# Minibinder against the NifU N-terminal domain

## The target and its site

The target is a bacterial NIF-system FeS cluster assembly protein, the NifU N-terminal domain. NifU proteins serve as scaffolds on which iron-sulfur clusters are built.

Target sequence: MHEAIRTYYQKLLKTGFEYTGEIKNASIFLKTFGAVSPVCGSPDDFLFLYIQVDNNRISDIKYQCITDPTTNVAIEVLCSLVKGKTLEEASLLKADAFNQFLGCEDELMQEKAEFLLEFLKEEVLRYKTQTK

The site combines three surfaces. One side of a target helix offers R6, Y9, Q10, L13 and K14. Neighboring strands present F33, F46, F48, Y63, Q64, C65 and I66. Loops add F17, T20, D44, D45, T67 and D68, among others. The site is therefore largely greasy and aromatic, with acidic residues at its rim.

The binder is a 92-residue helical minibinder.

Starting design: NKYLEKIIEYFKELIKLIESGKNDVKKQKELYNKIKKYFFKLVESGENVSNAIQILIQILKNDLEEGGEIEESLDLIKENLKKLEDEAKKNQ

A model of the two together, with the target as the first chain:
């Protein structure tokens, strides 16, 4: 784990994870599990991500998870980057935005970011087809 | 909530185990697995889950799976368990 990522993780442990929680009747609700996801390293790991969409914007985002420390940081960074964005803006995010947010370059973080962004893009597309 | 009560119960057992000084890693991991099980049930049920429990889960993940030292985390575990207990009492 890159030192900048470890520093951010330690801050979260001391001050709290900003985006933990749930959204009842979320506009987008996605689940992934360690048995089927390369982002989750252990079979018991999971991620539940809740997104509220108002007027084509992500008005709120929350998650519940058991994941490795690097993935938990990636989820927190994802939430920070997409909250307040339009669905189109969120779908256009690139993995290097995570490096810019954290102030470092890390290959494992890039892999986590790419998975999370592709996962989000797929769910945004599914949401748009449901609301037509 | 019965799942939250079980999680708190298992954390209390874990604290007693750590304080005993026996260094029973097998029992520590058994308690952690039970905590993970009930945390998933709590999340799946749609109950309001606090920041304190996310911190507690990550402490255990780091100390029991990622090579950390659980004895060094004892005070942080107690602090967040106190917060979790206080939150559970408000919701009764």
């Amino acid at each position: 784990m890159h030192e900048a990522i470890r520093t951010y993780y330690q801050k979260l442990l001391k001050t709290g994870f900003e985006y933990t929680g749930e959204i009842k009747n979320a506009s987008i609700f996605l689940k992934t599990f360690g048995a089927v996801s390369p982002v989750c390293g252990s079979p018991d790991d999971f991620l539940f991500l809740y997104i509220q969409v108002d007027n084509n914007r992500i008005s709120d985002i929350k998650y519940q998870c058991i994941t490795d420390p690097t993935t938990n940081v990636a989820i927190e960074v994802l939430c920070s980057l997409v909250k307040g964005k339009t669905l189109e803006e969120a779908s256009l995010l690139k993995a290097d935005a995570f490096n810019q947010f954290l102030g470092c370059e890390d290959e494992l973080m890039q892999e986590k970011a790419e998975f999370l962004l592709e996962f989000l893009k797929e769910e945004v597309l599914r949401y748009k087809t449901q609301t037509k | 909530n019965k799942y939250l009560e079980k999680i708190i119960e298992y954390f209390k057992e874990l604290i007693k185990l750590i304080e005993s000084g026996k260094n029973d890693v097998k029992k520590q991991k058994e308690l952690y697995n039970k905590i993970k099980k009930y945390f998933f049930k709590l999340v799946e049920s749609g109950e309001n889950v606090s920041n304190a429990i996310q911190i507690l889960i990550q402490i255990l993940k780091n100390d029991l799976e990622e090579g950390g030292e659980i004895e060094e985390s004892l005070d942080l575990i107690k602090e967040n368990l106190k917060k979790l207990e206080d939150e559970a009492k408000k919701n009764q």

Its helix 2 lies over the strands, with F39, F40 and V43 against F46 and its neighbors, and K36 in a salt bridge with D44. Its helix 3 runs past F17 and N72, where Q54 and Q58 form hydrogen bonds. All structures and binding effects here are computed by a structure prediction model that scores the interface; none is measured.

## Helix 2 over the strands

The first design makes one substitution in the starting design, F39→S. Predicted binding is much weaker. In the binder, F39 packs against the target's F46 and I66; S39 keeps only a marginal contact with I66. Serine is small and polar, so it probably cannot fill the greasy space that phenylalanine occupied. F39 stays.

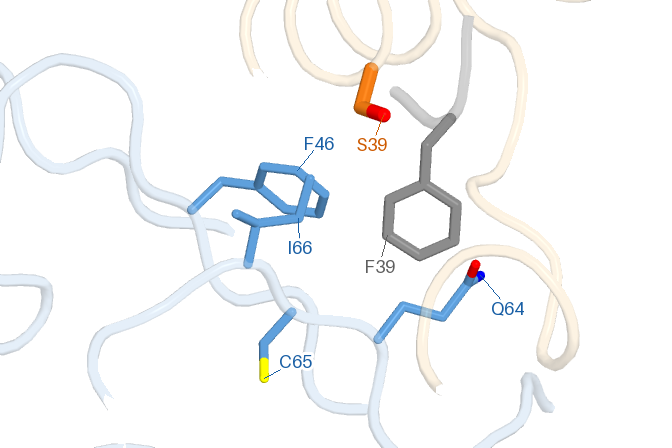
F39→S in close-up, with the old side chain in gray, the new one in orange and target residues F46, Q64, C65 and I66 in blue. These views use one predicted model apiece and draw its polar contacts as dashes; the description keeps to bonds found in a majority of the models.

## Helix 3 beside the target's helix

The next design pairs Q58→N with E66→F. It is predicted to bind more weakly, and neither substitution is kept. N58 still hydrogen-bonds to Y9 and N72, but the side chain's bond to the backbone of T67 is gone, as is its packing on N72. F66 rests on P69, just as E66 did. Asparagine's shorter side chain may reach less of the site, though the pair cannot be separated.

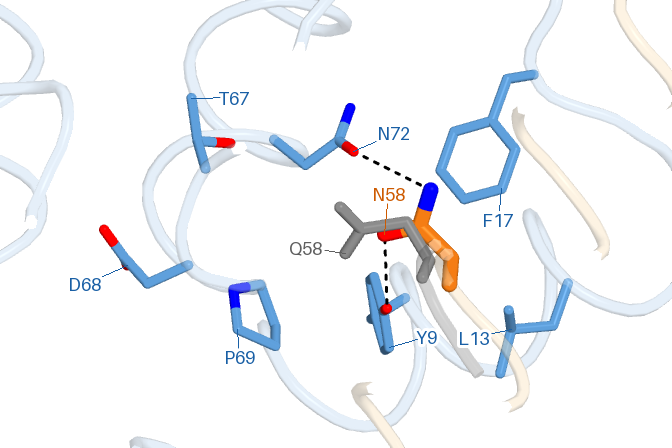
Q58→N in close-up, with target residues including Y9, F17, T67 and N72.

Q58→R and N62→F come together next. Predicted binding is stronger, and both enter the working design. R58 packs on Y9, F17, Y63 and N72 and hydrogen-bonds to T20 and N72. Position 62 changes more: N62 hardly met the target, whereas F62 packs on R6, Y9, Q10 and L13. A large aromatic side chain plausibly suits that surface, but this design does not show which substitution matters more. N51 loses its contacts with G16 and F17 along the way.

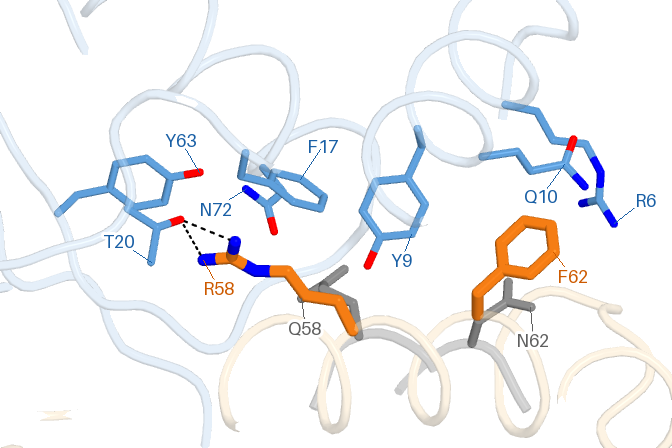
Q58→R and N62→F in close-up, with target residues R6, Y9, Q10, F17, T20, Y63 and N72.

F40→E and R58→W are then tried on that working design. The result is weaker predicted binding, so F40 and R58 remain. E40 keeps contact with F46 but loses F33 and F48. W58 packs broadly, on F17, T20, Y63, C65 and N72, yet gives up arginine's hydrogen bonds to T20 and N72 for one to the backbone of C65. A charged side chain is likely a poor match for the phenylalanines, although tryptophan may share the blame.

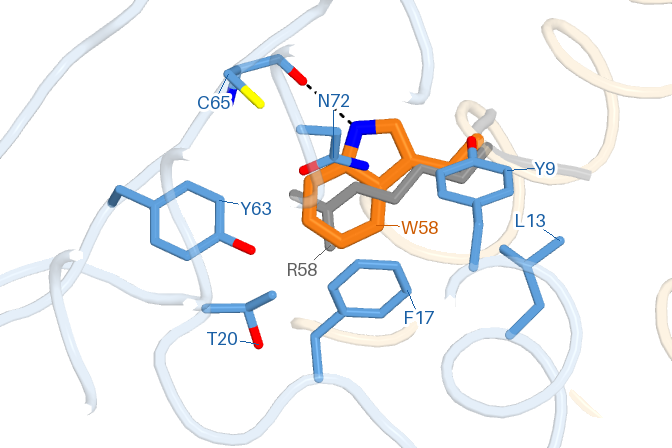
R58→W in close-up, with target residues including F17, T20, Y63, C65 and N72.

At the edges of the interface, N48→S and L76→D are combined. Predicted binding is about the same, and the working design does not change. S48 gains a hydrogen bond to E22, and D76 forms a salt bridge with K14, where L76 had only a slight contact with L13. Meanwhile F62 loses its packing on L13. The new polar contacts may simply be offset by such losses.

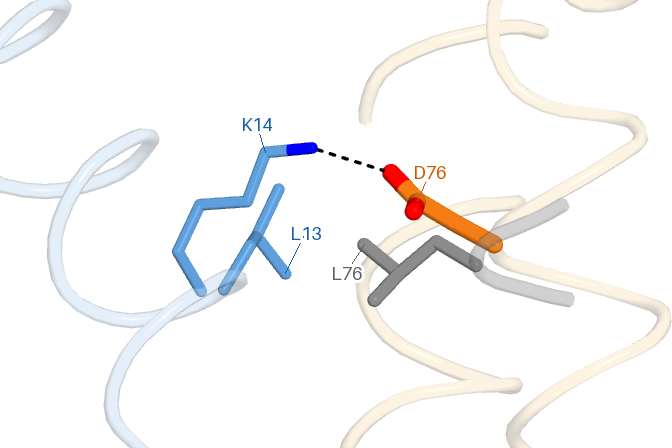
L76→D in close-up, with target residues L13 and K14.

R58→Y is joined by I59→R. Predicted binding drops sharply, and both are dropped. Y58 packs on F17, T20, C65 and N72 and bonds to the backbone of C65, but arginine's hydrogen bonds to T20 and N72 are lost. R59 packs on L13, which I59 scarcely met. Nearby, K61 loses its salt bridge with D45. The contacts do not fully account for so large a fall, nor do they say which substitution causes it.

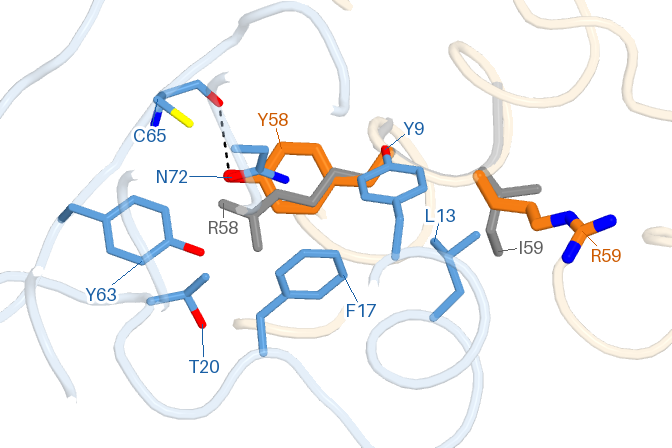
R58→Y and I59→R in close-up, with target residues including L13, F17, T20, C65 and N72.

In the next design, I55→P accompanies R58→N. It has weaker predicted binding than the working design, which stands. I55 packs on F17, while P55 has no lasting contact with the target. N58 keeps F17 and a hydrogen bond to N72 but loses its packing on Y9 and Y63 and the bond to T20. Both new side chains are smaller, which may explain the thinner contact; their effects remain entangled.

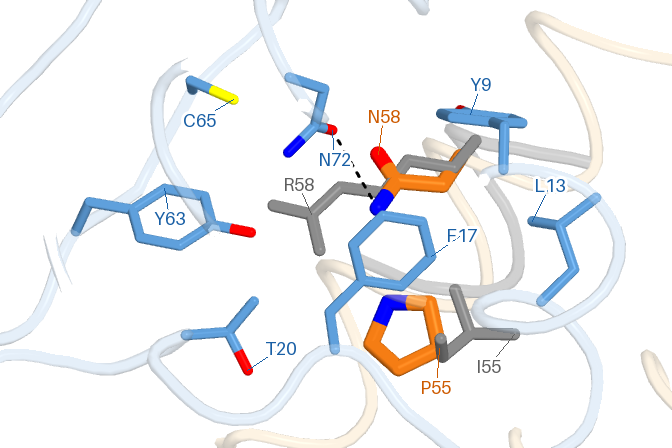
R58→N and I55→P in close-up, with target residues including Y9, F17, T20, Y63 and N72.

## The loop and the strand edge

V49→H, in the loop before helix 3, is paired with I57→F. Together they give weaker predicted binding and are not kept. H49 exchanges packing on Q64 for a hydrogen bond to it, and F57 still packs on I66, as I57 did. With both positions still in touch with the same residues, the contacts offer no clear reason for the loss.

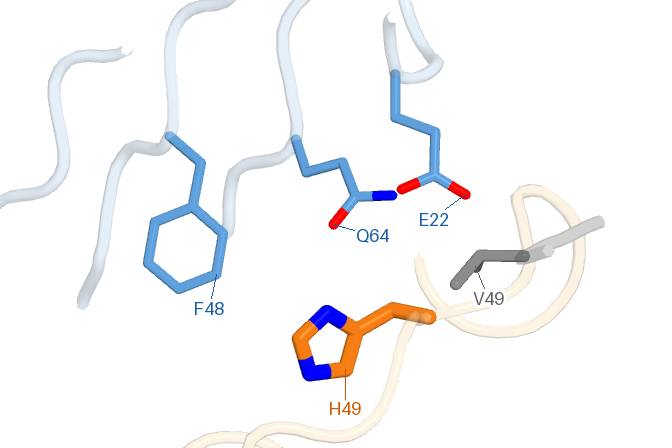
V49→H in close-up, with target residues E22, F48 and Q64.

F40→I is tested alone on helix 2. Predicted binding hardly moves, and the working design keeps F40. F40 packs on F33, F46 and F48, whereas I40 packs on D44 instead. Losing three aromatic contacts at so little cost suggests that a nonpolar side chain is enough here and that an aromatic ring is not essential.

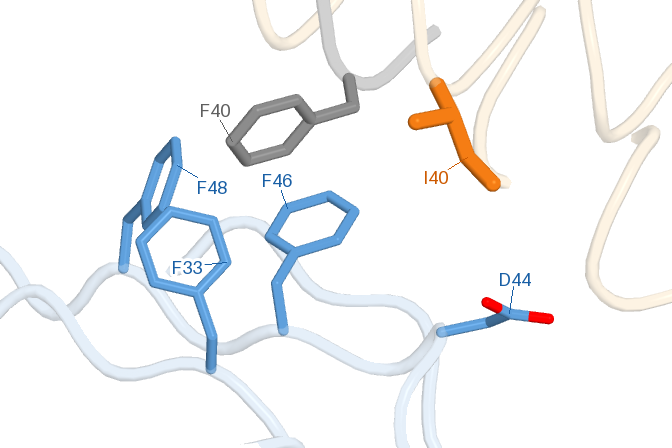
F40→I in close-up, with target residues F33, D44, F46 and F48.

## Along helix 3, from position 51 to 62

N51→D and F62→N are introduced together. This design is predicted to bind far more weakly, so it goes no further. D51 has no steady contact with the target, where N51 packed on T20. N62 holds on to Y9 but loses R6, Q10 and L13. Asparagine is much smaller than phenylalanine and probably leaves that surface poorly covered, but the aspartate could also contribute.

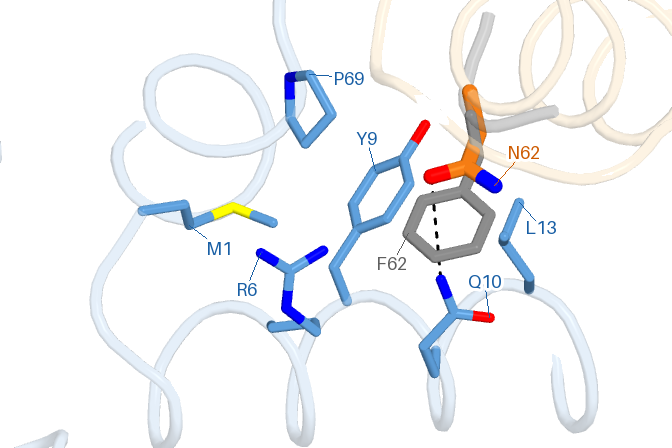
F62→N in close-up, with target residues including R6, Y9, Q10 and L13.

I55→L is a single, conservative substitution. It leaves predicted binding about where it was, and I55 is retained. L55 packs on F17, as isoleucine does, and also reaches L13. Elsewhere, K36 and K61 lose their salt bridges with D44 and D45. The similar size and greasiness of the two side chains fit the near-neutral result.

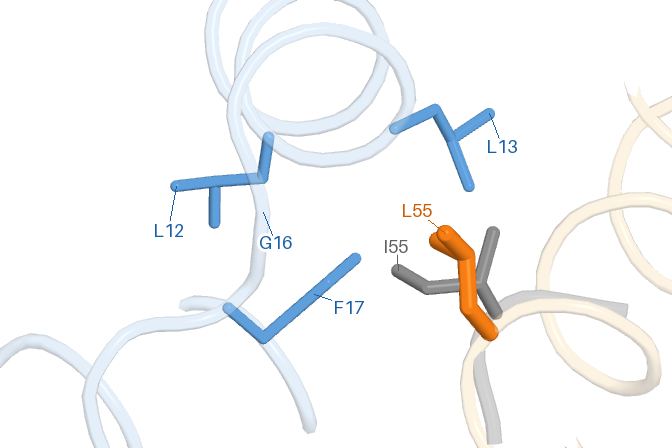
I55→L in close-up, with target residues L12, L13, G16 and F17.

N51→Y, also alone, gives stronger predicted binding and joins the working design. Both the old and the new side chain pack on T20, so the listed contact at this position does not change. Tyrosine does bring a larger, aromatic surface, which may help. The gain comes even though K36 loses its salt bridge with D44 and F40 moves from F46 toward D44. Q54 picks up a hydrogen bond to Q64.

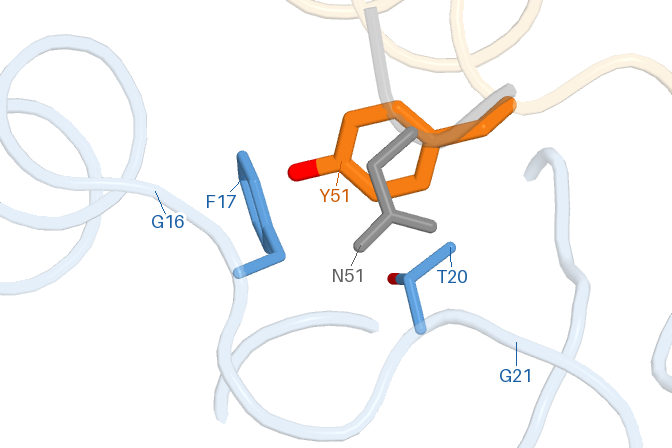
N51→Y in close-up, with target residues G16, F17, T20 and G21.

F40→E returns on this new background, now with Y51→R. Predicted binding is weaker, and neither substitution is adopted. R51 looks productive on paper: it packs on T20 and hydrogen-bonds to the backbone of G16, F17 and T20. E40, however, loses F40's packing on F33 and sits near D44, which carries the same negative charge. That repulsion is a plausible cost, but the loss of tyrosine may matter as well.

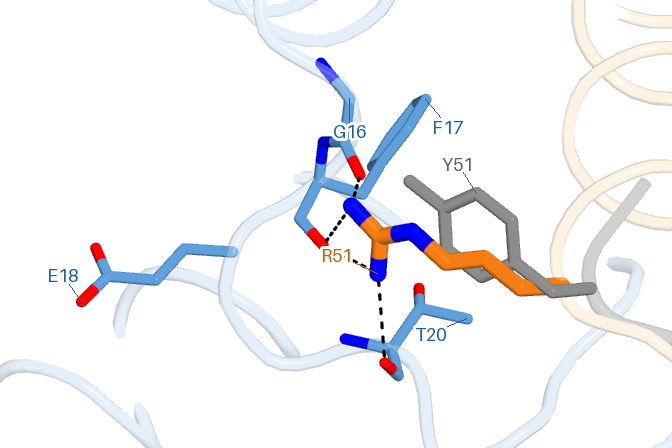
Y51→R in close-up, with target residues G16, F17, E18 and T20.

F62→N is now made by itself. Predicted binding is much weaker, and here the loss belongs to this one substitution. N62 packs on Y9 and hydrogen-bonds to Q10, but the packing on R6, Q10 and L13 disappears. K36 regains its salt bridge with D44, which does not make up the difference. One hydrogen bond seems a poor trade for the broad contact of a large aromatic side chain.

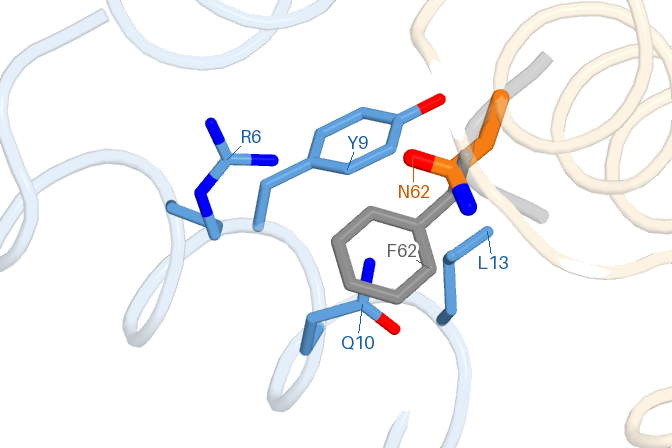
F62→N in close-up, with target residues R6, Y9, Q10 and L13.

## Back to the strands and the central contacts

On helix 2, V43→Y is tried alone. It makes predicted binding much weaker, and V43 stays. V43 packs on F46 and F48; Y43 shifts to F33 and F48, and F40 loses its own packing on F33. Tyrosine is probably too bulky for a place that valine fills neatly.

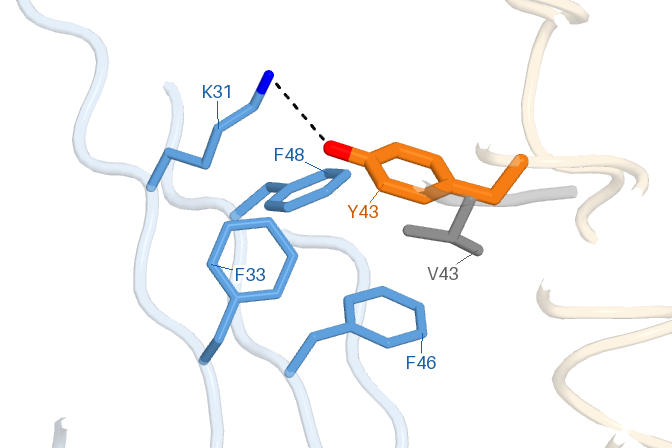
V43→Y in close-up, with target residues K31, F33, F46 and F48.

Y51→V and R58→L form the next pair. Predicted binding is far weaker, leaving the working design as it was. V51 scarcely meets T20. L58 still packs on F17 but loses arginine's hydrogen bonds to T20, N72 and the backbone of C65. Leucine's nonpolar side chain cannot form such bonds, a likely part of the loss, with the smaller residue at 51 another candidate.

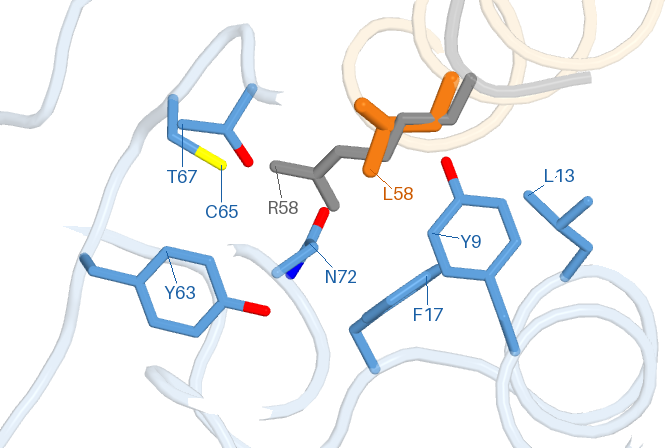
R58→L in close-up, with target residues including F17, Y63, C65 and N72.

V49→L is then combined with R58→F. This too has much weaker predicted binding, and neither change is carried forward. L49 has only marginal contact with E22 and Q64, whereas V49 packed on F46 and Q64. F58 packs on F17, T20, C65 and N72, but none of arginine's side-chain hydrogen bonds survive. Packing alone may not replace them, although position 49 also loses ground.

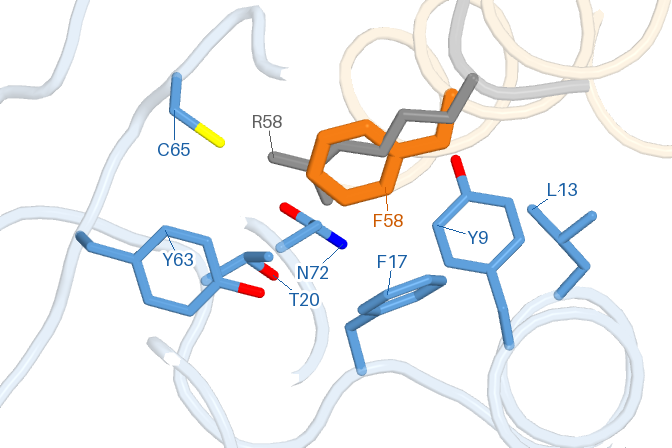
R58→F in close-up, with target residues including F17, T20, C65 and N72.

The last design joins V49→I with I57→M. Predicted binding is stronger, and both substitutions are carried forward. I49 keeps its packing on F46 but not on Q64, and M57 packs on I66 as I57 did. K36 regains its salt bridge with D44, while R58 loses its backbone hydrogen bond to Y9. These modest shifts do not clearly explain the gain, and the two substitutions share the credit.

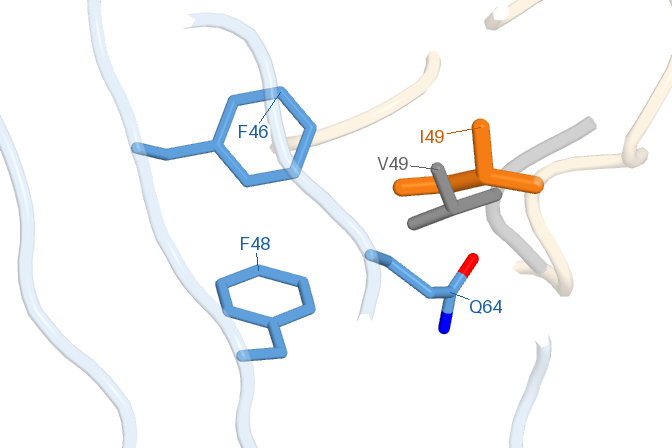
V49→I in close-up, with target residues F46, F48 and Q64.

## The final design

This last design is the best of the series, and its predicted binding is much stronger than that of the starting design. It carries V49→I, N51→Y, I57→M, Q58→R and N62→F.

Final design: NKYLEKIIEYFKELIKLIESGKNDVKKQKELYNKIKKYFFKLVESGENISYAIQILMRILKFDLEEGGEIEESLDLIKENLKKLEDEAKKNQ

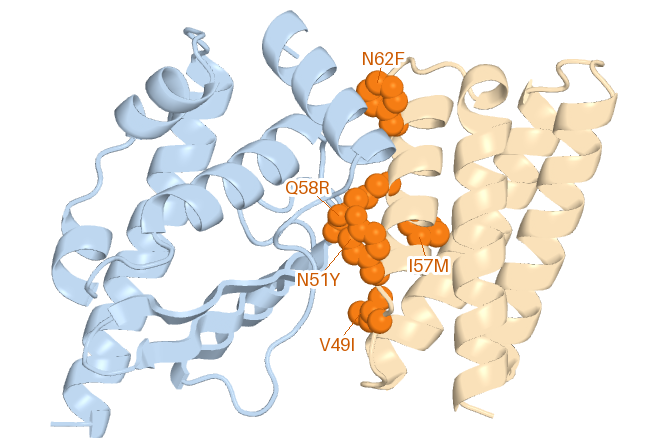
The whole final complex, with the target in pale blue, the binder in pale orange and the side chains that differ from the start as orange spheres.

## What this target wants from a binder

The predictions favor a large aromatic side chain at position 62, against R6, Y9, Q10 and L13 of the target. This is the best-supported lesson, because F62→N is costly by itself.

Over the strands, they favor F39 and a compact V43; serine at 39 and tyrosine at 43 are each costly alone. Position 40 accepts phenylalanine or isoleucine. Glutamate there appears only in weaker pairs, so a negative charge near D44 is best avoided, with some doubt.

At position 58, arginine combines packing on F17 with hydrogen bonds to T20 and N72. Asparagine, tryptophan, tyrosine, leucine and phenylalanine all appear in weaker designs, but always beside another substitution. Tyrosine is favored over asparagine at 51, facing T20, while position 55 takes isoleucine or leucine against F17. Isoleucine at 49 and methionine at 57 are favored only as a pair.

Lysines at 36 and 61 can pair with D44 and D45. These salt bridges look helpful rather than decisive, since N51→Y improves predicted binding even as K36 loses its own. More broadly, an added polar contact is a weak reason to give up well-packed greasy surface here.